# A minibinder interface with a PadR domain protein

The target was a transcription regulator PadR N-terminal domain-containing protein from Haladaptataceae.

Target sequence: MTADTVSLTDLRAFERDLLYAVCALEDGEPPKGLTIKARLDSEYGEDLNHSRLYQNLDRLVERNLITKGRKDDRTNEYATTDHARQLLVEHAQRCASAVGLTGGDLA

Starting binder sequence: SDAEEAANKRKIRDLVLILRALIQFIKREKGDPELARRFQRELDEIMASNASNADKVAALKRILREVMKELQ

All structures and effects on binding described here were predicted by computation, and none was measured.

## Helix 1 and the target's Glu43

The first design changed the binder's arginine 13 to lysine, and predicted affinity decreased sharply. Arg13 had rested against the target's Glu43 and Tyr44, whereas the lysine variant could not be placed reliably. Both side chains are positive, so arginine's longer reach or flat guanidinium group probably mattered beyond its charge. The starting sequence remained the baseline.

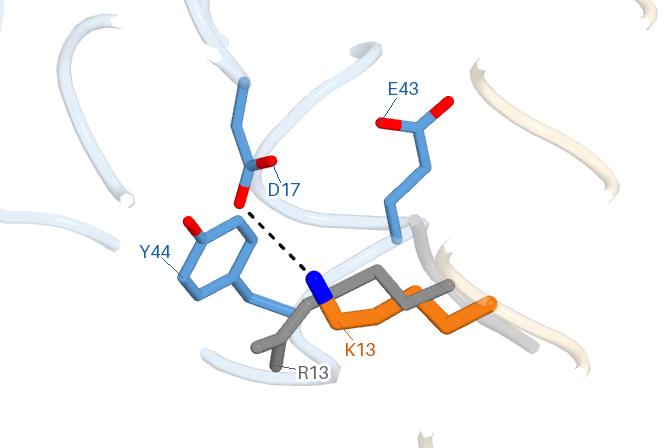
Binder arginine 13 (gray) to lysine (orange), with target Asp17, Glu43 and Tyr44 in blue. Each close-up shows one of several predicted models, with close polar atoms joined by dashes; the description keeps to bonds found in a majority of the models.

Swapping arginine 10 to proline and arginine 20 to glutamine was predicted to weaken binding, and neither swap was kept. Binder Arg20 had formed a salt bridge with target Glu43 while lying near the like-charged Arg39. Glutamine hydrogen-bonded to Arg39 but gave up the bridge. Position 10 had no lasting target contact in either form, although proline may have disturbed helix 1.

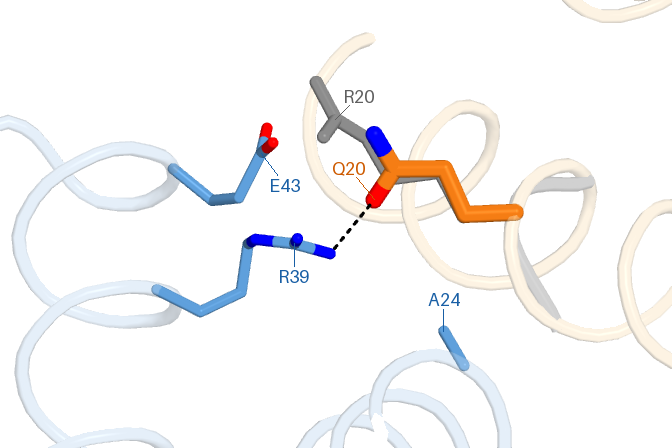
Arginine 20 to glutamine, with target Ala24, Arg39 and Glu43.

Leucine 17 to isoleucine was predicted to strengthen binding. Leucine had touched the target's Asp17 and Glu43; isoleucine kept those contacts and also reached Tyr20. The side chains are equal in size, so branching nearer the backbone apparently suited the space beside the aromatic ring. This design became the baseline.

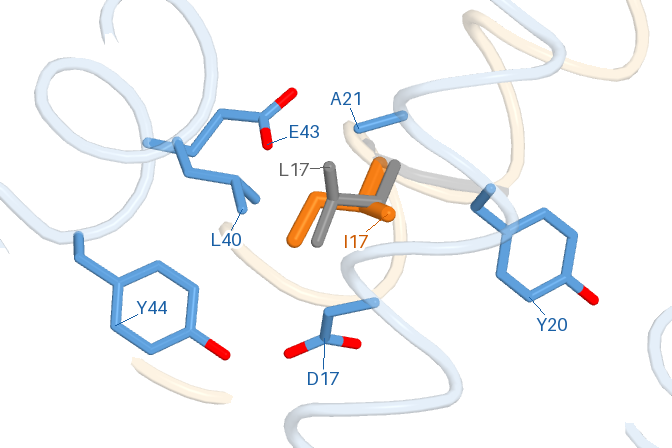
Leucine 17 to isoleucine, with target Asp17, Tyr20 and Glu43.

## The target's acidic loop

The next design combined lysine 11 to phenylalanine, glutamine 24 to tyrosine and methionine 68 to glutamine, and was predicted to be very harmful. Binder Gln24 had hydrogen-bonded to the backbone of target Glu26, and binder Met68 had covered target Ala92, Gln93 and Ala96. Lys11 had lacked a regular partner. No dependable complex emerged, and the loss could not be assigned to any one swap.

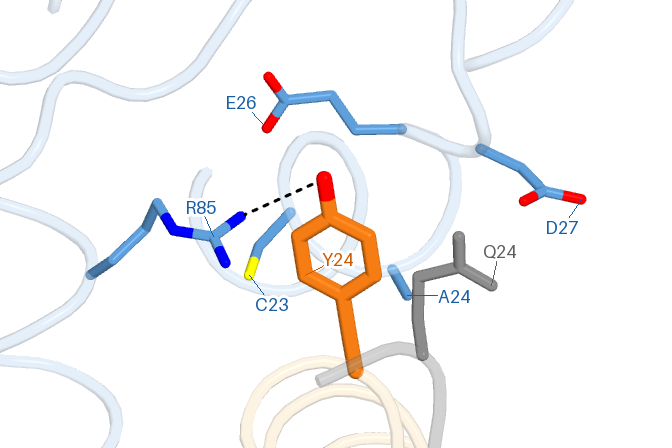
Glutamine 24 to tyrosine, with target Ala24, Glu26 and Asp27.

With lysine 27 changed to arginine and arginine 28 to histidine, predicted affinity decreased greatly. In the baseline, binder Lys27 and Arg28 had formed salt bridges with the loop's Asp27 and Glu26, respectively. Histidine is shorter and mostly uncharged, so it may have failed to hold Glu26, but the variant's position was too uncertain to tell. Both swaps were dropped.

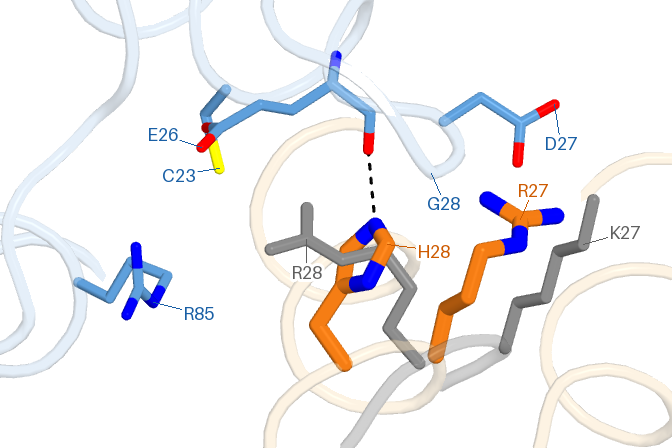
Lysine 27 to arginine and arginine 28 to histidine, with target Glu26, Asp27 and Arg85.

## The middle of helix 1

Isoleucine 17 to tyrosine, paired with methionine 68 to tryptophan, was predicted to weaken binding severely. Binder Ile17 had fitted among target Asp17, Tyr20 and Glu43, while Met68 lay against the helix bearing target Ala92. Bulky rings could have crowded either site, though there was no trustworthy bound structure to show it.

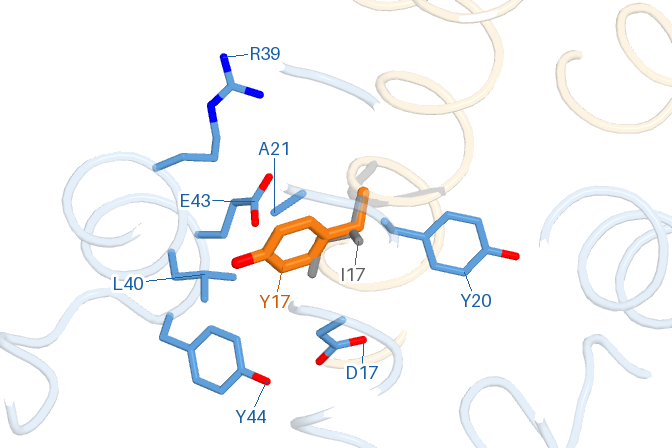
Isoleucine 17 to tyrosine, overlaid on the earlier design's pose, with target Asp17, Tyr20 and Glu43.

Changing arginine 10 to alanine and isoleucine 17 back to leucine brought a large decrease in predicted affinity. Leucine lost the contact with target Tyr20, consistent with the earlier preference for isoleucine. Elsewhere, binder Arg28 lost its packing against target Glu26, and binder Lys61 reached target Val99. The decrease exceeded the earlier gain, so Ala10 may have contributed despite having no stable target contact.

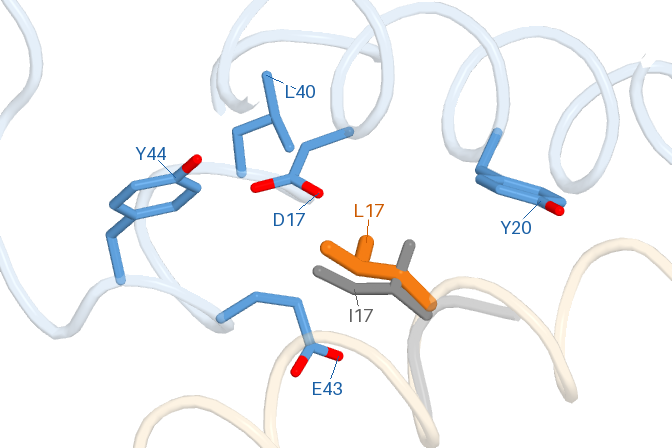
Isoleucine 17 to leucine, with target Asp17, Tyr20 and Glu43.

A design carrying lysine 11 to arginine and arginine 20 to phenylalanine was predicted to be very harmful. It found no well-defined place on the target. Phenylalanine cannot reproduce Arg20's salt bridge with target Glu43, a shortcoming shared with glutamine, although neither replacement was tested alone.

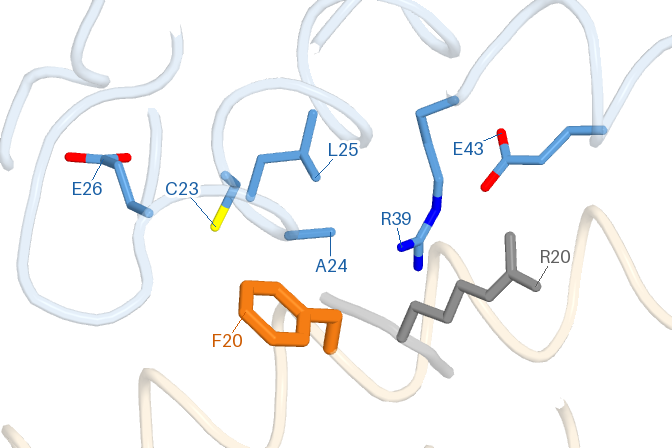
Arginine 20 to phenylalanine, with target Arg39 and Glu43.

Aspartate 14 to tryptophan and alanine 21 to leucine together were predicted to weaken binding greatly. Binder Asp14 had sat near the like-charged target Asp17, and Ala21 had nestled against target Tyr20, Cys23 and Ala24. Added bulk may have outweighed any relief of repulsion, but the new contacts could not be established.

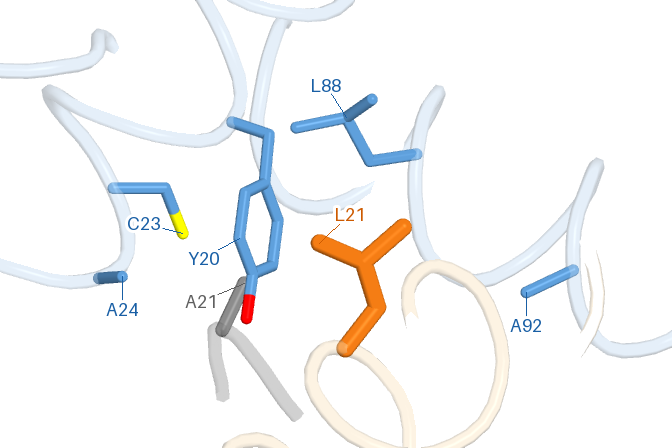
Alanine 21 to leucine, with target Tyr20, Cys23 and Ala24.

When alanine 21 went to glycine, glutamate 45 to aspartate and arginine 65 to histidine, predicted affinity increased. Glycine only grazed the target residues that alanine had touched. Position 45 made no consistent contact, and position 65 lost a faint one with target Ala96. Binder Ile18 and Gln24 gained contacts with target His91 and Cys23, respectively, while binder Arg28 lost its bridge to Glu26 and Arg20 its packing against Arg39. Glycine may have let the helix settle differently, but these mixed changes did not clearly explain the gain. All three swaps entered the baseline.

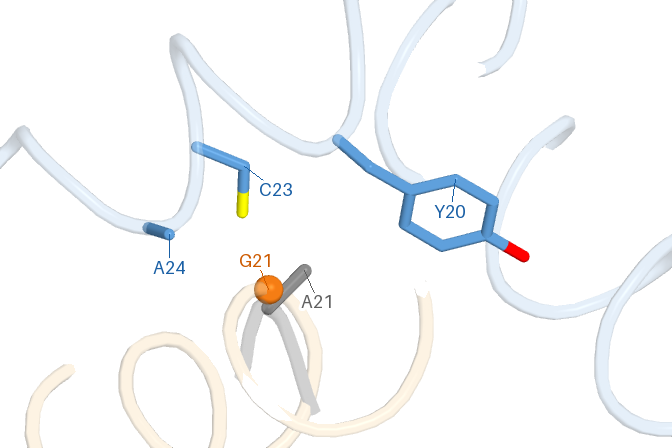
Alanine 21 to glycine, with target Tyr20, Cys23 and Ala24.

## The C-terminal turns of helix 1

Glutamine 24 to methionine was predicted to be highly harmful. Gln24 had lain against target Cys23, Ala24, Glu26 and Asp27, hydrogen-bonding to Asp27 and the backbone of Glu26. Methionine is similar in size but has no side-chain hydrogen bond donor, a plausible reason why this design lacked a convincing binding mode.

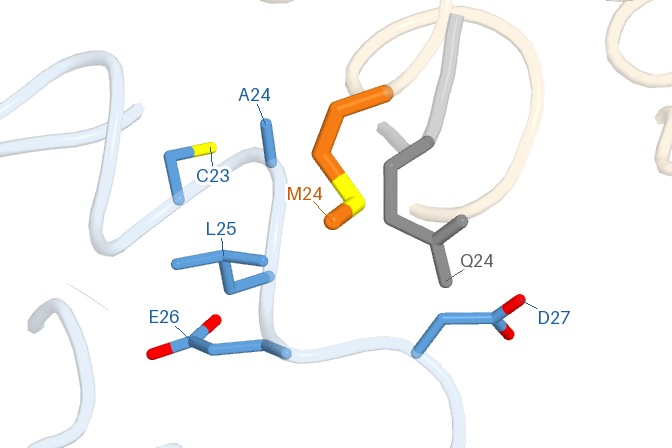
Glutamine 24 to methionine, with target Cys23, Ala24, Glu26 and Asp27.

Swapping phenylalanine 25 to methionine and lysine 61 to alanine was predicted to be helpful. Phe25 had touched target Arg85 and Val89; the flexible methionine kept Arg85 and traded Val89 for Cys23 and Leu88. On helix 3, Ala61 sat against target Val99, where lysine had merely brushed Gly100. Binder Ile18 also reached target Cys95, binder Glu29 formed a salt bridge with Arg85, and binder His65 hydrogen-bonded to the backbone of Ala96. Better nonpolar fit at either swapped site could have been responsible, and both swaps were carried forward.

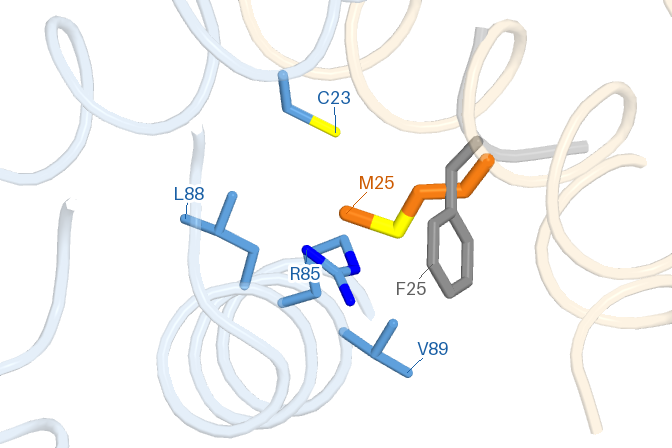
Phenylalanine 25 to methionine, with target Cys23, Arg85, Leu88 and Val89.

Another design changed aspartate 14 to leucine, glutamine 24 to leucine and methionine 25 to glutamine, and predicted affinity decreased steeply. Asp14 had been near target Asp17 and Leu106. Leu24 could not supply glutamine's hydrogen bond to the loop, while Gln25 put a polar group where methionine had met target Cys23 and Leu88. Either mismatch was a possible cause, but no reliable complex was available to distinguish them.

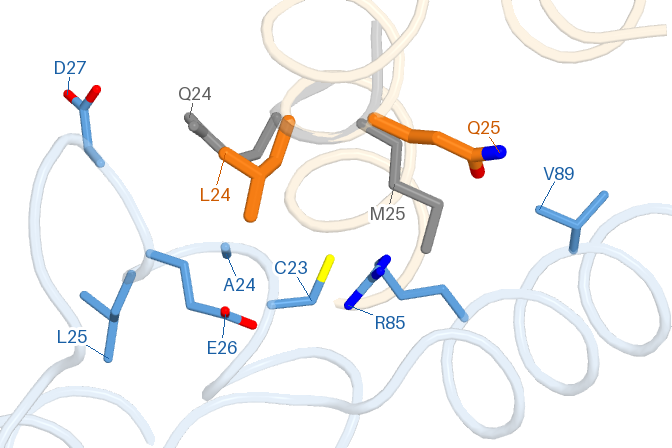
Glutamine 24 to leucine and methionine 25 to glutamine, overlaid on the earlier design's pose, with target Cys23, Glu26, Asp27 and Arg85.

## The flanks and the surface around target Cys95

Valine 16 to alanine was predicted to be harmless. In this baseline Val16 had no persistent target contact, and alanine only skimmed target Glu43, so the position seemed to contribute little. With no clear gain, valine stayed.

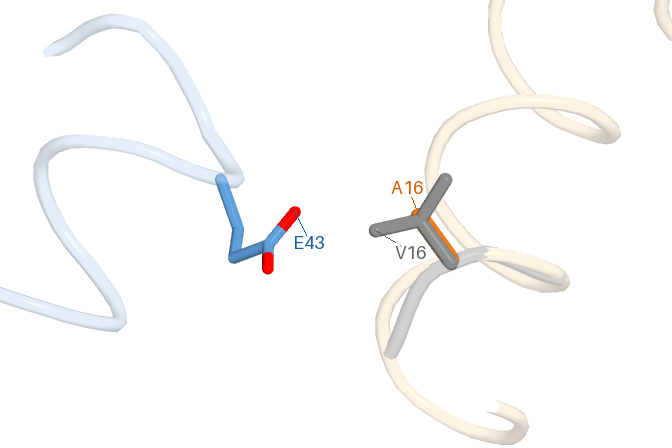
Valine 16 to alanine, with target Glu43.

Isoleucine 18 to methionine with histidine 65 to arginine left predicted affinity about the same. Met18 retained target Tyr20, His91 and Cys95 and added Ala92. Arg65 lost histidine's hydrogen bond to target Ala96 and made only glancing contacts. Binder Ile17 and Leu22 gained target Tyr44 and Tyr20, respectively. Gains and losses may have cancelled, and the baseline stood.

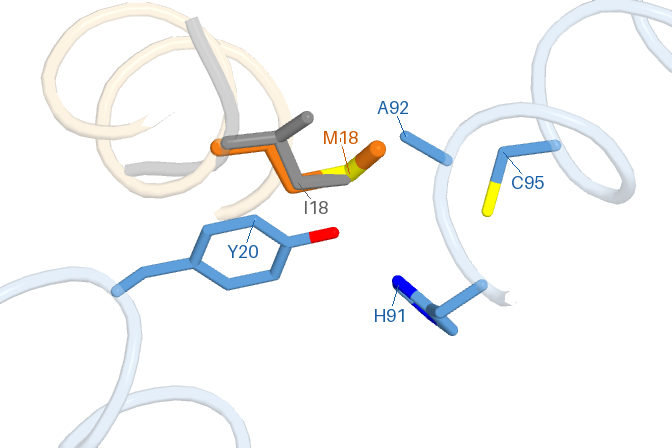
Isoleucine 18 to methionine, with target Tyr20, His91, Ala92 and Cys95.

Isoleucine 18 to glutamine was predicted neither to strengthen nor to weaken binding appreciably. Glutamine kept target Tyr20 and His91 but lost Cys95, while binder Leu22 picked up Tyr20. The site appeared to tolerate a polar side chain of similar size, though the swap was not retained.

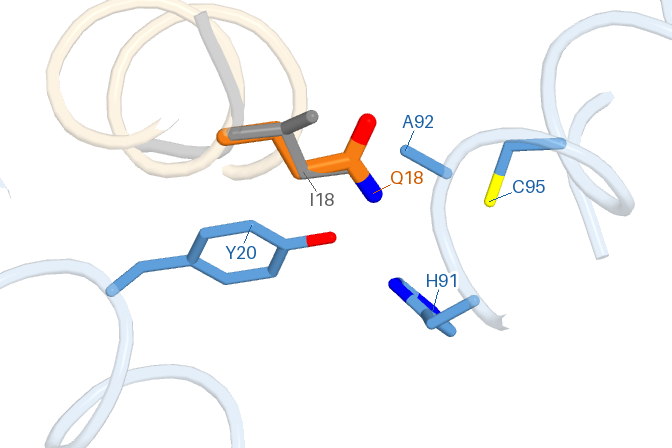
Isoleucine 18 to glutamine, with target Tyr20, His91 and Cys95.

After lysine 11 was swapped to tryptophan, predicted affinity hardly changed. Lysine had lightly touched the target loop from Gly103 to Leu106, whereas tryptophan lay on target Cys95, Ala98 and Val99. Binder Arg13 lost its contact with target Glu43, perhaps offsetting the new nonpolar packing. The baseline kept lysine.

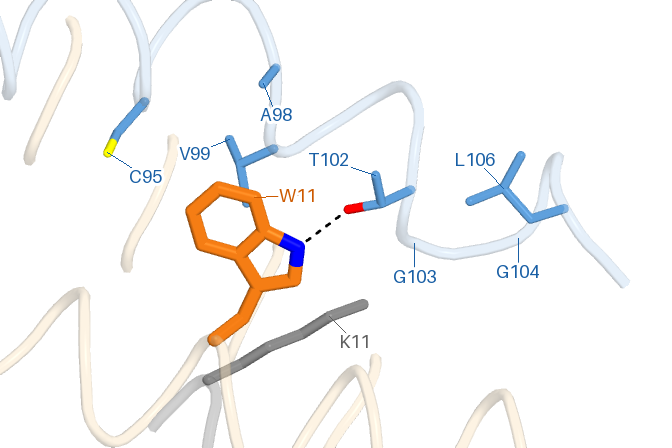
Lysine 11 to tryptophan, with target Cys95, Ala98, Val99 and Leu106.

Methionine 68 to valine was predicted to be harmless but brought no advantage, and was not adopted. Valine preserved the contacts with target Ala92 and Gln93 and added Ala96, while binder Ile18 slipped off target Cys95. A smaller nonpolar side chain seemed sufficient here.

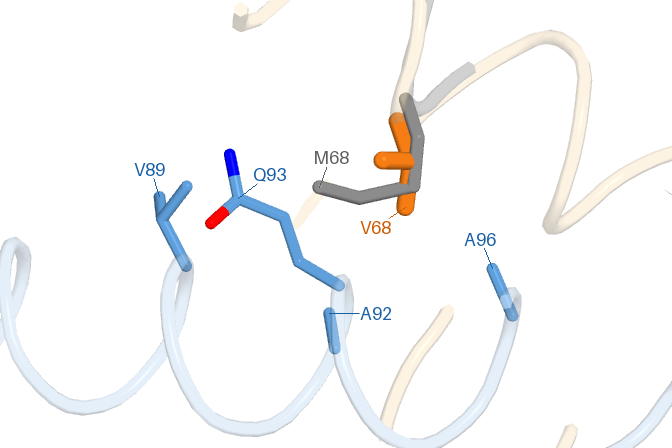
Methionine 68 to valine, with target Ala92, Gln93 and Ala96.

Combining arginine 13 to glutamate, isoleucine 17 to tyrosine and leucine 64 to phenylalanine was predicted to weaken binding drastically. Glutamate brought negative charge to a position facing target Glu43. Rings replaced Ile17, beside target Tyr20, and Leu64, beside target Cys95 and Ala96. Repulsion and crowding were both plausible, but the binder's placement was unresolved and the swaps were discarded.

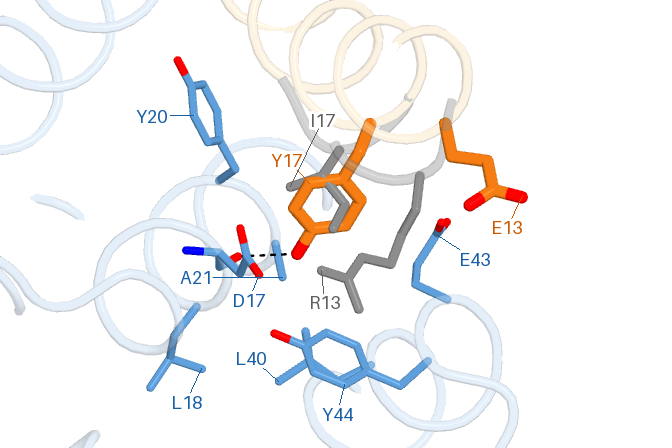
Arginine 13 to glutamate and isoleucine 17 to tyrosine, with target Asp17, Tyr20, Glu43 and Tyr44.

## The interface as a whole

The best design carried leucine 17 to isoleucine, alanine 21 to glycine, phenylalanine 25 to methionine, glutamate 45 to aspartate, lysine 61 to alanine and arginine 65 to histidine. Its predicted affinity was far higher than that of the starting binder, and its interface was modelled with confidence.

Final binder sequence: SDAEEAANKRKIRDLVIILRGLIQMIKREKGDPELARRFQRELDDIMASNASNADKVAALARILHEVMKELQ

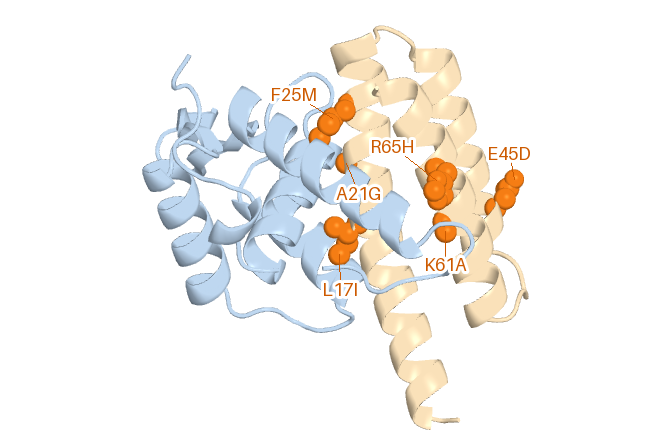
The final complex, with the target in pale blue, the binder in pale orange and side chains that differ from the start as orange spheres.

The predictions favored a binder whose first helix met the target's acidic residues with positive or hydrogen-bonding side chains. Single swaps supported arginine at 13 against target Glu43 and Tyr44, glutamine at 24 against the loop backbone, and branched, nonpolar isoleucine at 17 beside target Tyr20. The salt bridges of binder Arg20, Lys27 and Arg28 also appeared worth preserving, although that evidence came from combined swaps.

Elsewhere, the predictions favored small residues at binder positions 21 and 61 and flexible methionine at 25, each gained alongside other changes. Binder Leu64 and Met68 supplied moderate nonpolar bulk against the target helix from Ala92 to Ala96. Positions 11, 16, 18 and 68 tolerated some variation, but extra contacts there did not increase predicted affinity. The designs to avoid were those that replaced Arg13 or Gln24 and, with less certainty about the cause, those that removed the charge at 20 or put larger side chains at 17, 21 or 64.